Interviewer: The target is an SMI1/KNR4 family protein from Nocardia cyriacigeorgica, with this sequence: MTSTHTATYATLAERLISLDMISPDTAQEVLDEAVDRQHEELDGEELSYALTYFGVAIAVYAESVEDEDLESAYASMLDDAATCTGGTMTIGDVTLTTDSDGSDMLRFVCNGETFEWLLDHDWGGLDHMGIWDQMPLLDPGNGKAFLAIEQEQSGESFFVLATDEQARVLIEEFGVRLELDED

The starting minibinder is: PSEPERRIARFIEEAFERQRARVERGEPVDPRVATREAQRAAHREFVEPNPALKGLVLKYLKKFLKALKRLV

Backbone model:
Amino acid sequence: MTSTHTATYATLAERLISLDMISPDTAQEVLDEAVDRQHEELDGEELSYALTYFGVAIAVYAESVEDEDLESAYASMLDDAATCTGGTMTIGDVTLTTDSDGSDMLRFVCNGETFEWLLDHDWGGLDHMGIWDQMPLLDPGNGKAFLAIEQEQSGESFFVLATDEQARVLIEEFGVRLELDED
Amino acid sequence: PSEPERRIARFIEEAFERQRARVERGEPVDPRVATREAQRAAHREFVEPNPALKGLVLKYLKKFLKALKRLV
């Protein structure tokens, strides 16, 4: 029923439904937006973006915060992550401070626990290395994990929200470049 | 891979080998600190002259951090 080597919006939608990662209504909404592209092959970043459109992943863009400060950009990113969980993760009290020696600290509350991320903004824009290192440590509150997708040639960072079993299917059937932690 | 990607990969690999040597000598290595040092060096070497290379540098820095965490 599903193709094991051809990722399209259509084949991905079918499999994500069967994995209980999305509802049929969500799948149909995404397919309606894809219209003439439902059966076009997705590879590389196209596959990662498709996962975000289905609501099972988030994208953190490399470019700057031209029209807002970094604190607002981090708050928006964390809100995207919370939305991806479907309501089991709450984020609050997001602040970004700089101490007297120039070190930046992002502080926020996630599901009642305070997090402090030491960040580096010498590159401009969000600290992708800090996010990449720290995002998988957040607890979505629903038995899944944020799993980083190994990217090819962009500054974008992608994280899929999945159980270990769901992640294995994405790797094996669609070639999503995830690394699962060994226990 | 393209010639710029090969240069980036080699640059980051050499940085990793320096950290591996430190670990082998019993010196303390903090993977996050080492990664920031490599990030600053690669930024000066590749990204300041050509901002379009930022994504490629990030790709290899992510591999660097992951590999170094497993080493220490």

Designer: Every structure and effect we discuss is computed, not measured.

Interviewer: The first round is R36N/G55T. Binder R36 lies against target D120 and forms a salt bridge with D127, while binder G55 grazes target Q153, S154 and G155. What would happen to predicted binding?

Designer: It would probably weaken greatly, so we keep the starting design. No reliable bound pose emerges. Threonine may crowd the target loop, but the two mutations can't be separated here.

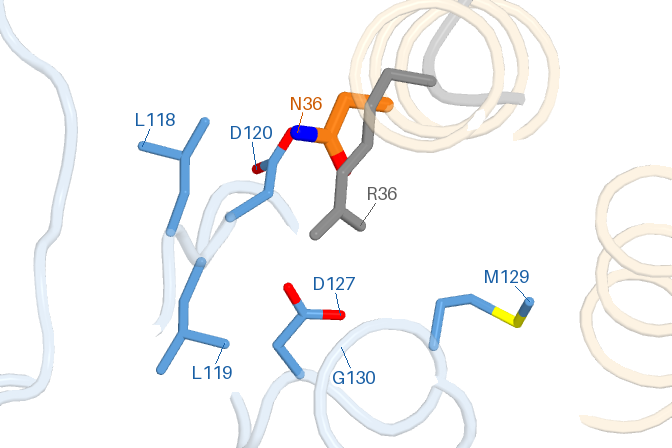
Binder mutation R36N, with the old side chain gray, the new one orange, and target residues including D120 and D127 blue. Only one of the repeated predictions is pictured each time, with dashes for its possible hydrogen bonds; the text follows the consensus of the predictions, so the two can differ.

Interviewer: E5P/R36G replaces that same arginine, along with binder E5, which has no lasting target contact. How would you describe the expected impact?

Designer: Negligible, most likely, and neither mutation is kept. G36 only brushes target D120, while binder G55 gains a backbone hydrogen bond to target Q153. The arginine appears dispensable, which casts suspicion on G55T earlier without proving it responsible.

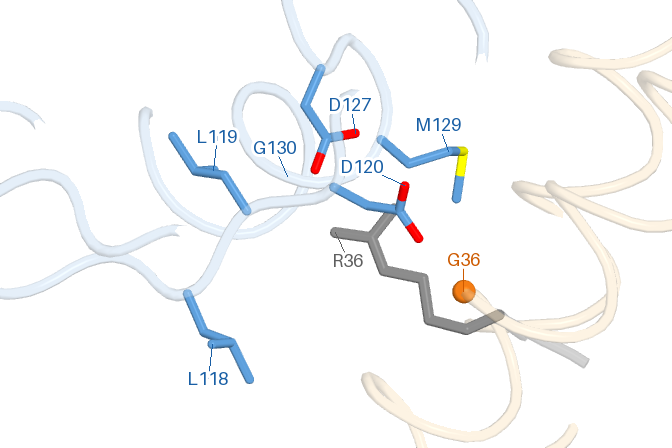
Binder mutation R36G near target L118, D120 and D127.

Interviewer: Binder H43, in helix 2, rests on target W123. Does H43K bring stronger predicted binding?

Designer: Yes, stronger binding is predicted, and this becomes the working design. Lysine still touches W123 and adds a salt bridge to target D122 and a hydrogen bond to its backbone. A long carbon chain with a positive tip seems well suited to this aromatic and acidic pair.

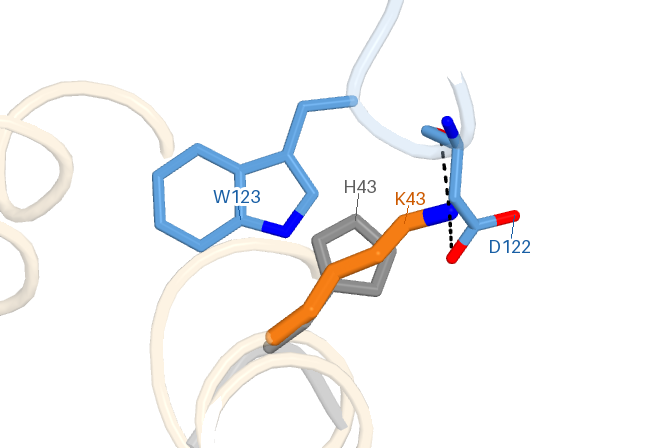
Binder mutation H43K beside target D122 and W123.

Interviewer: Binder Q39 touches target W123, and binder L65, in helix 3, meets target M129, W132 and D133. Is modelled binding enhanced by Q39Y/L65P?

Designer: No, it's sharply diminished in the prediction, with no dependable pose. Proline probably disrupts the helix, though the bulky tyrosine could also contribute. Both are dropped.

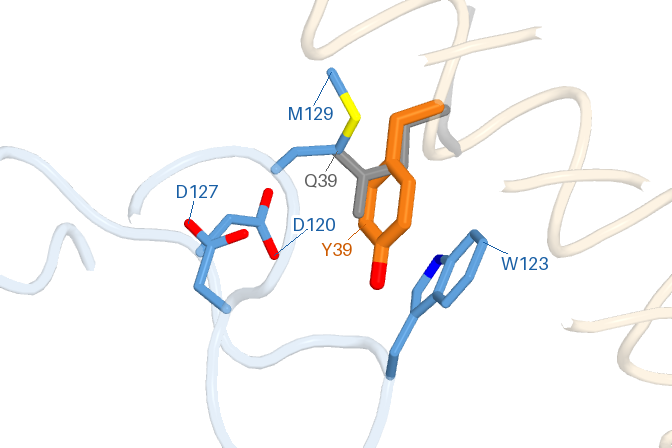
Binder mutation Q39Y, overlaid on the earlier design's pose, with target W123, D127 and M129.

Interviewer: Binder L58, in helix 3, nestles among target W123, H128, M129 and Q151. Is L58Y predicted to bind worse than the working design?

Designer: Yes, far worse, so leucine stays. Tyrosine reaches target G155 but loses W123, and the salt bridges from binder R36 and K43 disappear. The larger ring may push the binder out of position.

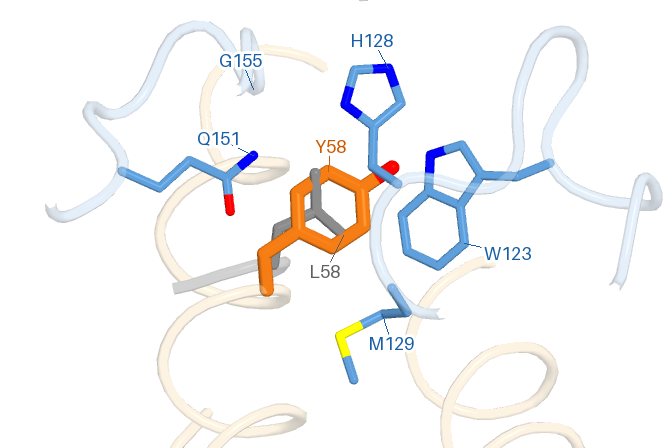
Binder mutation L58Y among target W123, H128, M129 and Q151.

Interviewer: One turn along, binder L61 contacts target W123 and M129. Suppose we introduce L61I?

Designer: Predicted binding would fall steeply, so it's rejected. Isoleucine keeps M129 but loses W123, and binder G55 loses its backbone bond to target Q153. Branching closer to the backbone probably leaves the side chain the wrong shape to reach the tryptophan.

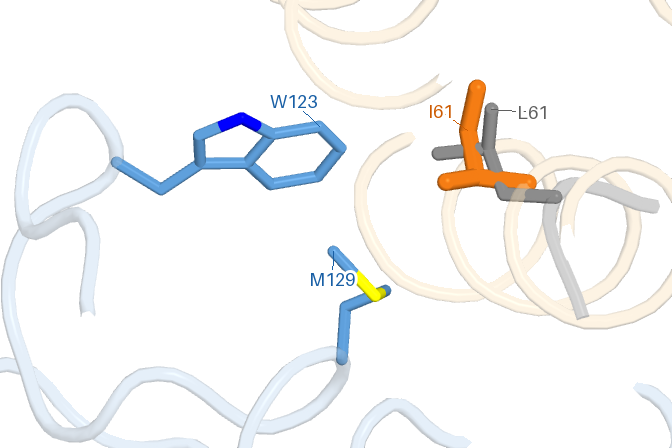
Binder mutation L61I beside target W123 and M129.

Interviewer: Binder K62 runs along target M129, W132 and Q151, hydrogen bonding to the last. What is the expected impact of K62D?

Designer: Strongly negative, most likely, and lysine stays. Aspartate bonds to the Q151 backbone, but loses M129 and sits near target E179. Shorter reach and repulsion between the two acids are plausible causes.

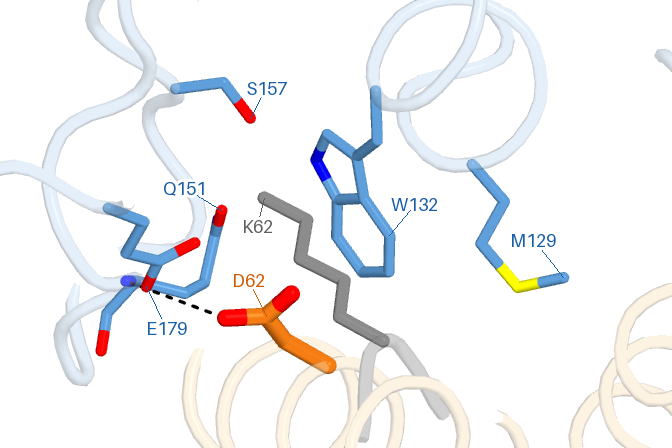
Binder mutation K62D with target M129, W132, Q151 and E179.

Interviewer: L65M changes the binder leucine lying against target M129, W132 and D133. Does it strengthen modelled binding?

Designer: Yes, the prediction improves, and L65M joins H43K in the working design. Methionine touches W132 and D133, with no new partner. Its flexibility may ease the fit, but the contacts don't explain the gain.

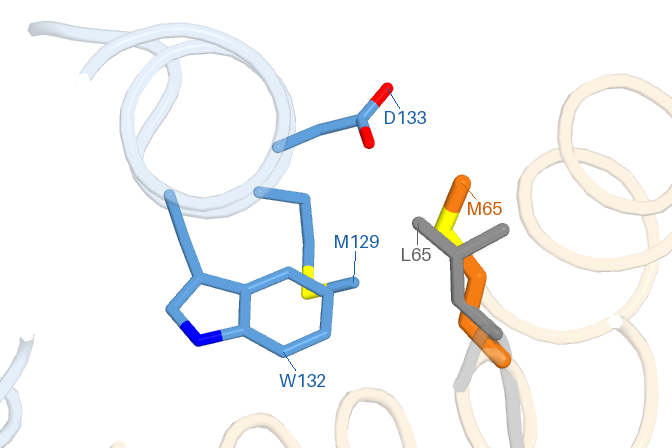
Binder mutation L65M against target M129, W132 and D133.

Interviewer: M65K then replaces that methionine beside target W132 and D133. Is predicted binding enhanced?

Designer: No, it's expected to be much diminished, so methionine remains. Lysine forms a salt bridge with D133 and touches target M129, but leaves W132. Binder R32 also loses its bridge to D133, and binder K43 its bridge to target D122. The new charge pair apparently can't repay those losses.

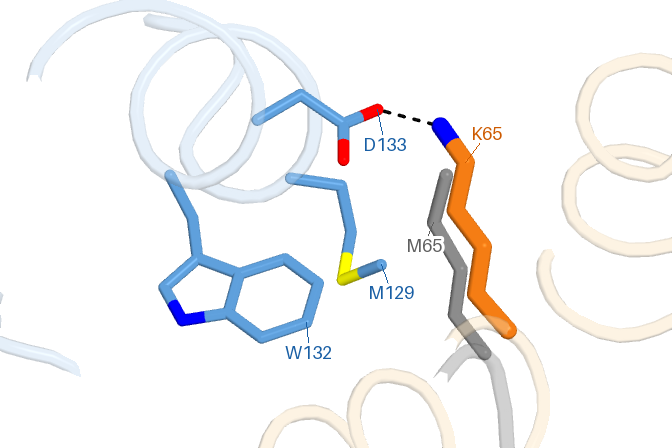
Binder mutation M65K with target M129, W132 and D133.

Interviewer: Binder A21, in helix 1, has no stable target contact, and binder R36 still meets target D120 and D127. Is A21G/R36I predicted to bind worse than the working design?

Designer: No, it's predicted to bind better, and both mutations carry forward. Isoleucine settles against target L118 and D120. Binder R32 trades target D133 for D127, and also touches L118 and bonds to its backbone. That rearrangement plausibly helps, though the share due to A21G is unknown.

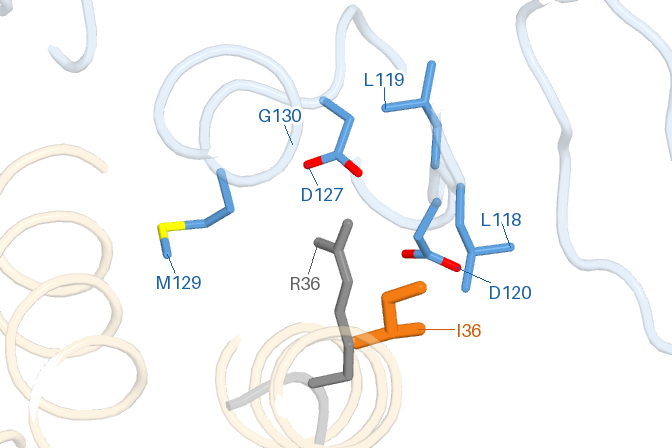
Binder mutation R36I near target L118, D120 and D127.

Interviewer: Binder K62 contacts target M129, W132 and Q151, while binder K69 pairs with target D133. What would K62R/K69A do?

Designer: Modelled binding would weaken greatly, so both lysines stay. Arginine keeps W132 and reaches target E179 and the I149 backbone, but gives up M129 and Q151. Alanine loses the D133 salt bridge. Either change could be responsible.

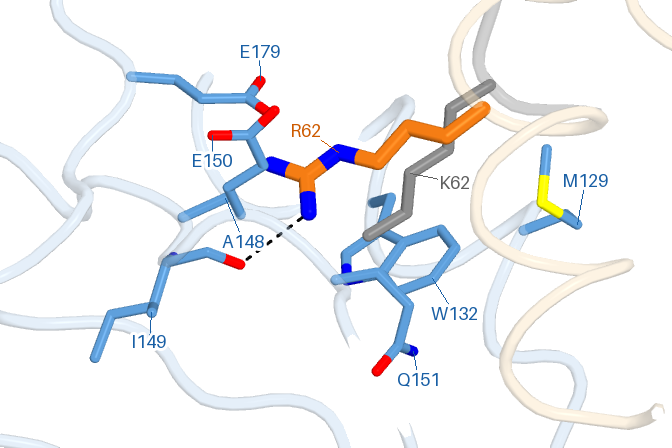
Binder mutation K62R with target W132, I149, Q151 and E179.

Interviewer: L58R replaces the binder leucine now surrounded by target W123, H128, M129, Q151 and G155. How would you describe its predicted impact?

Designer: Very negative, most likely, and it isn't kept. Arginine manages only contact with H128 and a hydrogen bond to the G155 backbone. Together with the tyrosine result, this suggests a site that needs a compact, nonpolar side chain.

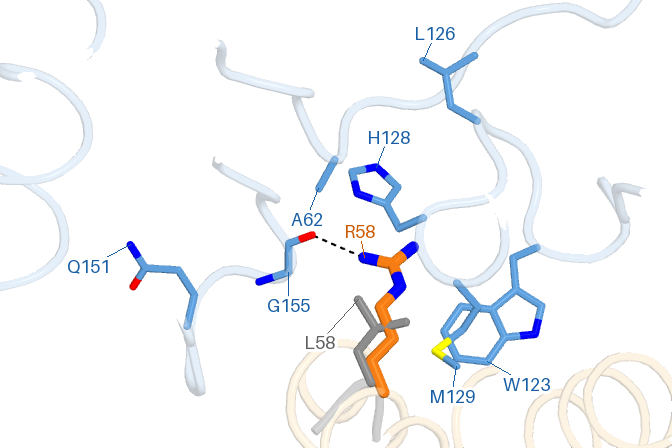
Binder mutation L58R among target W123, H128, M129 and G155.

Interviewer: Binder Q39 now touches target M129, hydrogen bonds to D127 and makes a backbone hydrogen bond with W123. Does Q39R give stronger computed binding?

Designer: No, computed binding weakens a great deal, so glutamine stays. Arginine makes salt bridges with target D120 and D127, yet binder R40, G55 and L58 each lose a contact. The longer side chain may win its charge pairs by disturbing the surrounding fit.

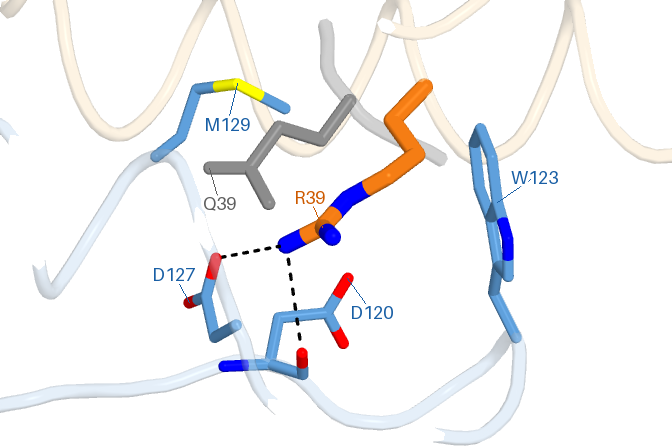
Binder mutation Q39R with target D120, W123, D127 and M129.

Interviewer: K62Q puts a neutral side chain where the binder's lysine meets target M129, W132 and Q151. Is predicted binding enhanced?

Designer: No, it's predicted to drop sharply, and we keep lysine. Glutamine touches all three, though its hydrogen bond goes to the Q151 backbone and binder G55 loses its bond to target Q153. Positive charge may matter on this acidic surface, perhaps together with lysine's particular shape.

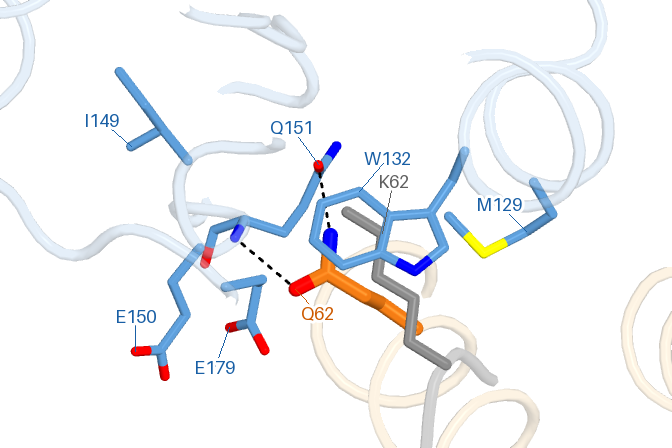
Binder mutation K62Q near target M129, W132, Q151 and E179.

Interviewer: L61F enlarges the binder leucine resting on target W123 and M129. Is it expected to bind worse than the working design?

Designer: Yes, much worse, so it's set aside. Phenylalanine only skims M129, and binder Q39 and K54 lose hydrogen bonds to the target. As with isoleucine, being hydrophobic seems insufficient without leucine's shape.

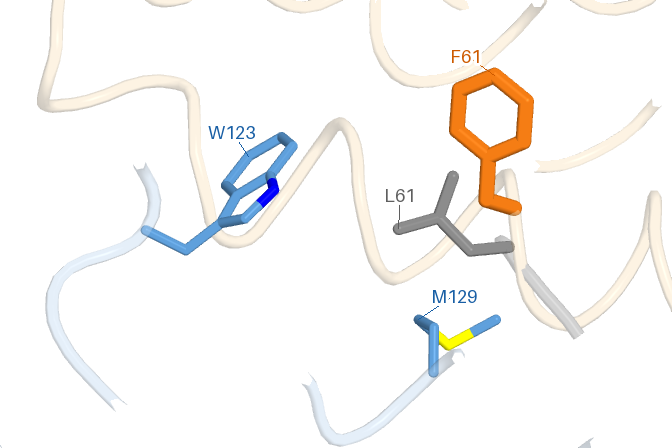
Binder mutation L61F beside target W123 and M129.

Interviewer: Which design comes out best overall?

Designer: The one carrying A21G/R36I/H43K/L65M, which has a confidently modelled interface and is predicted to bind far better than the start: PSEPERRIARFIEEAFERQRGRVERGEPVDPRVATIEAQRAAKREFVEPNPALKGLVLKYLKKFMKALKRLV

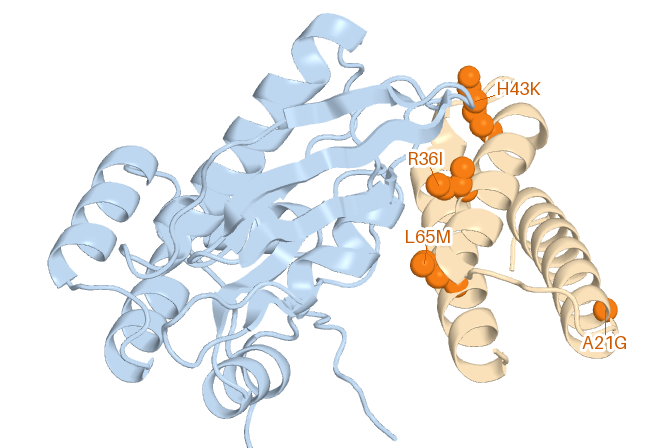
The final complex, with the target pale blue, the binder pale orange, and side chains that differ from the start as orange spheres.

Interviewer: So what does this target want from a binder?

Designer: The predictions favor a closely fitted nonpolar core over target W123, M129 and W132. Binder helix 3 supplies leucines at 58 and 61 and methionine at 65, with lysine at 62 reaching target Q151. Glycine at binder 55 probably lets the backbone approach target Q153.

Around that core, they favor well-placed positive charges: binder R32, R40, K43 and K69 pair with target D127, D120, D122 and D133, respectively. Binder position 39 does best with a neutral, hydrogen-bonding glutamine, while 36 can give up its charge for an isoleucine against target L118.

They argue against aromatic rings at binder 58 or 61, isoleucine at 61, positive charge at 58 or 65, an acidic or neutral replacement at 62, and probably proline within helix 3. An extra salt bridge looks useful only when the existing hydrophobic fit largely survives.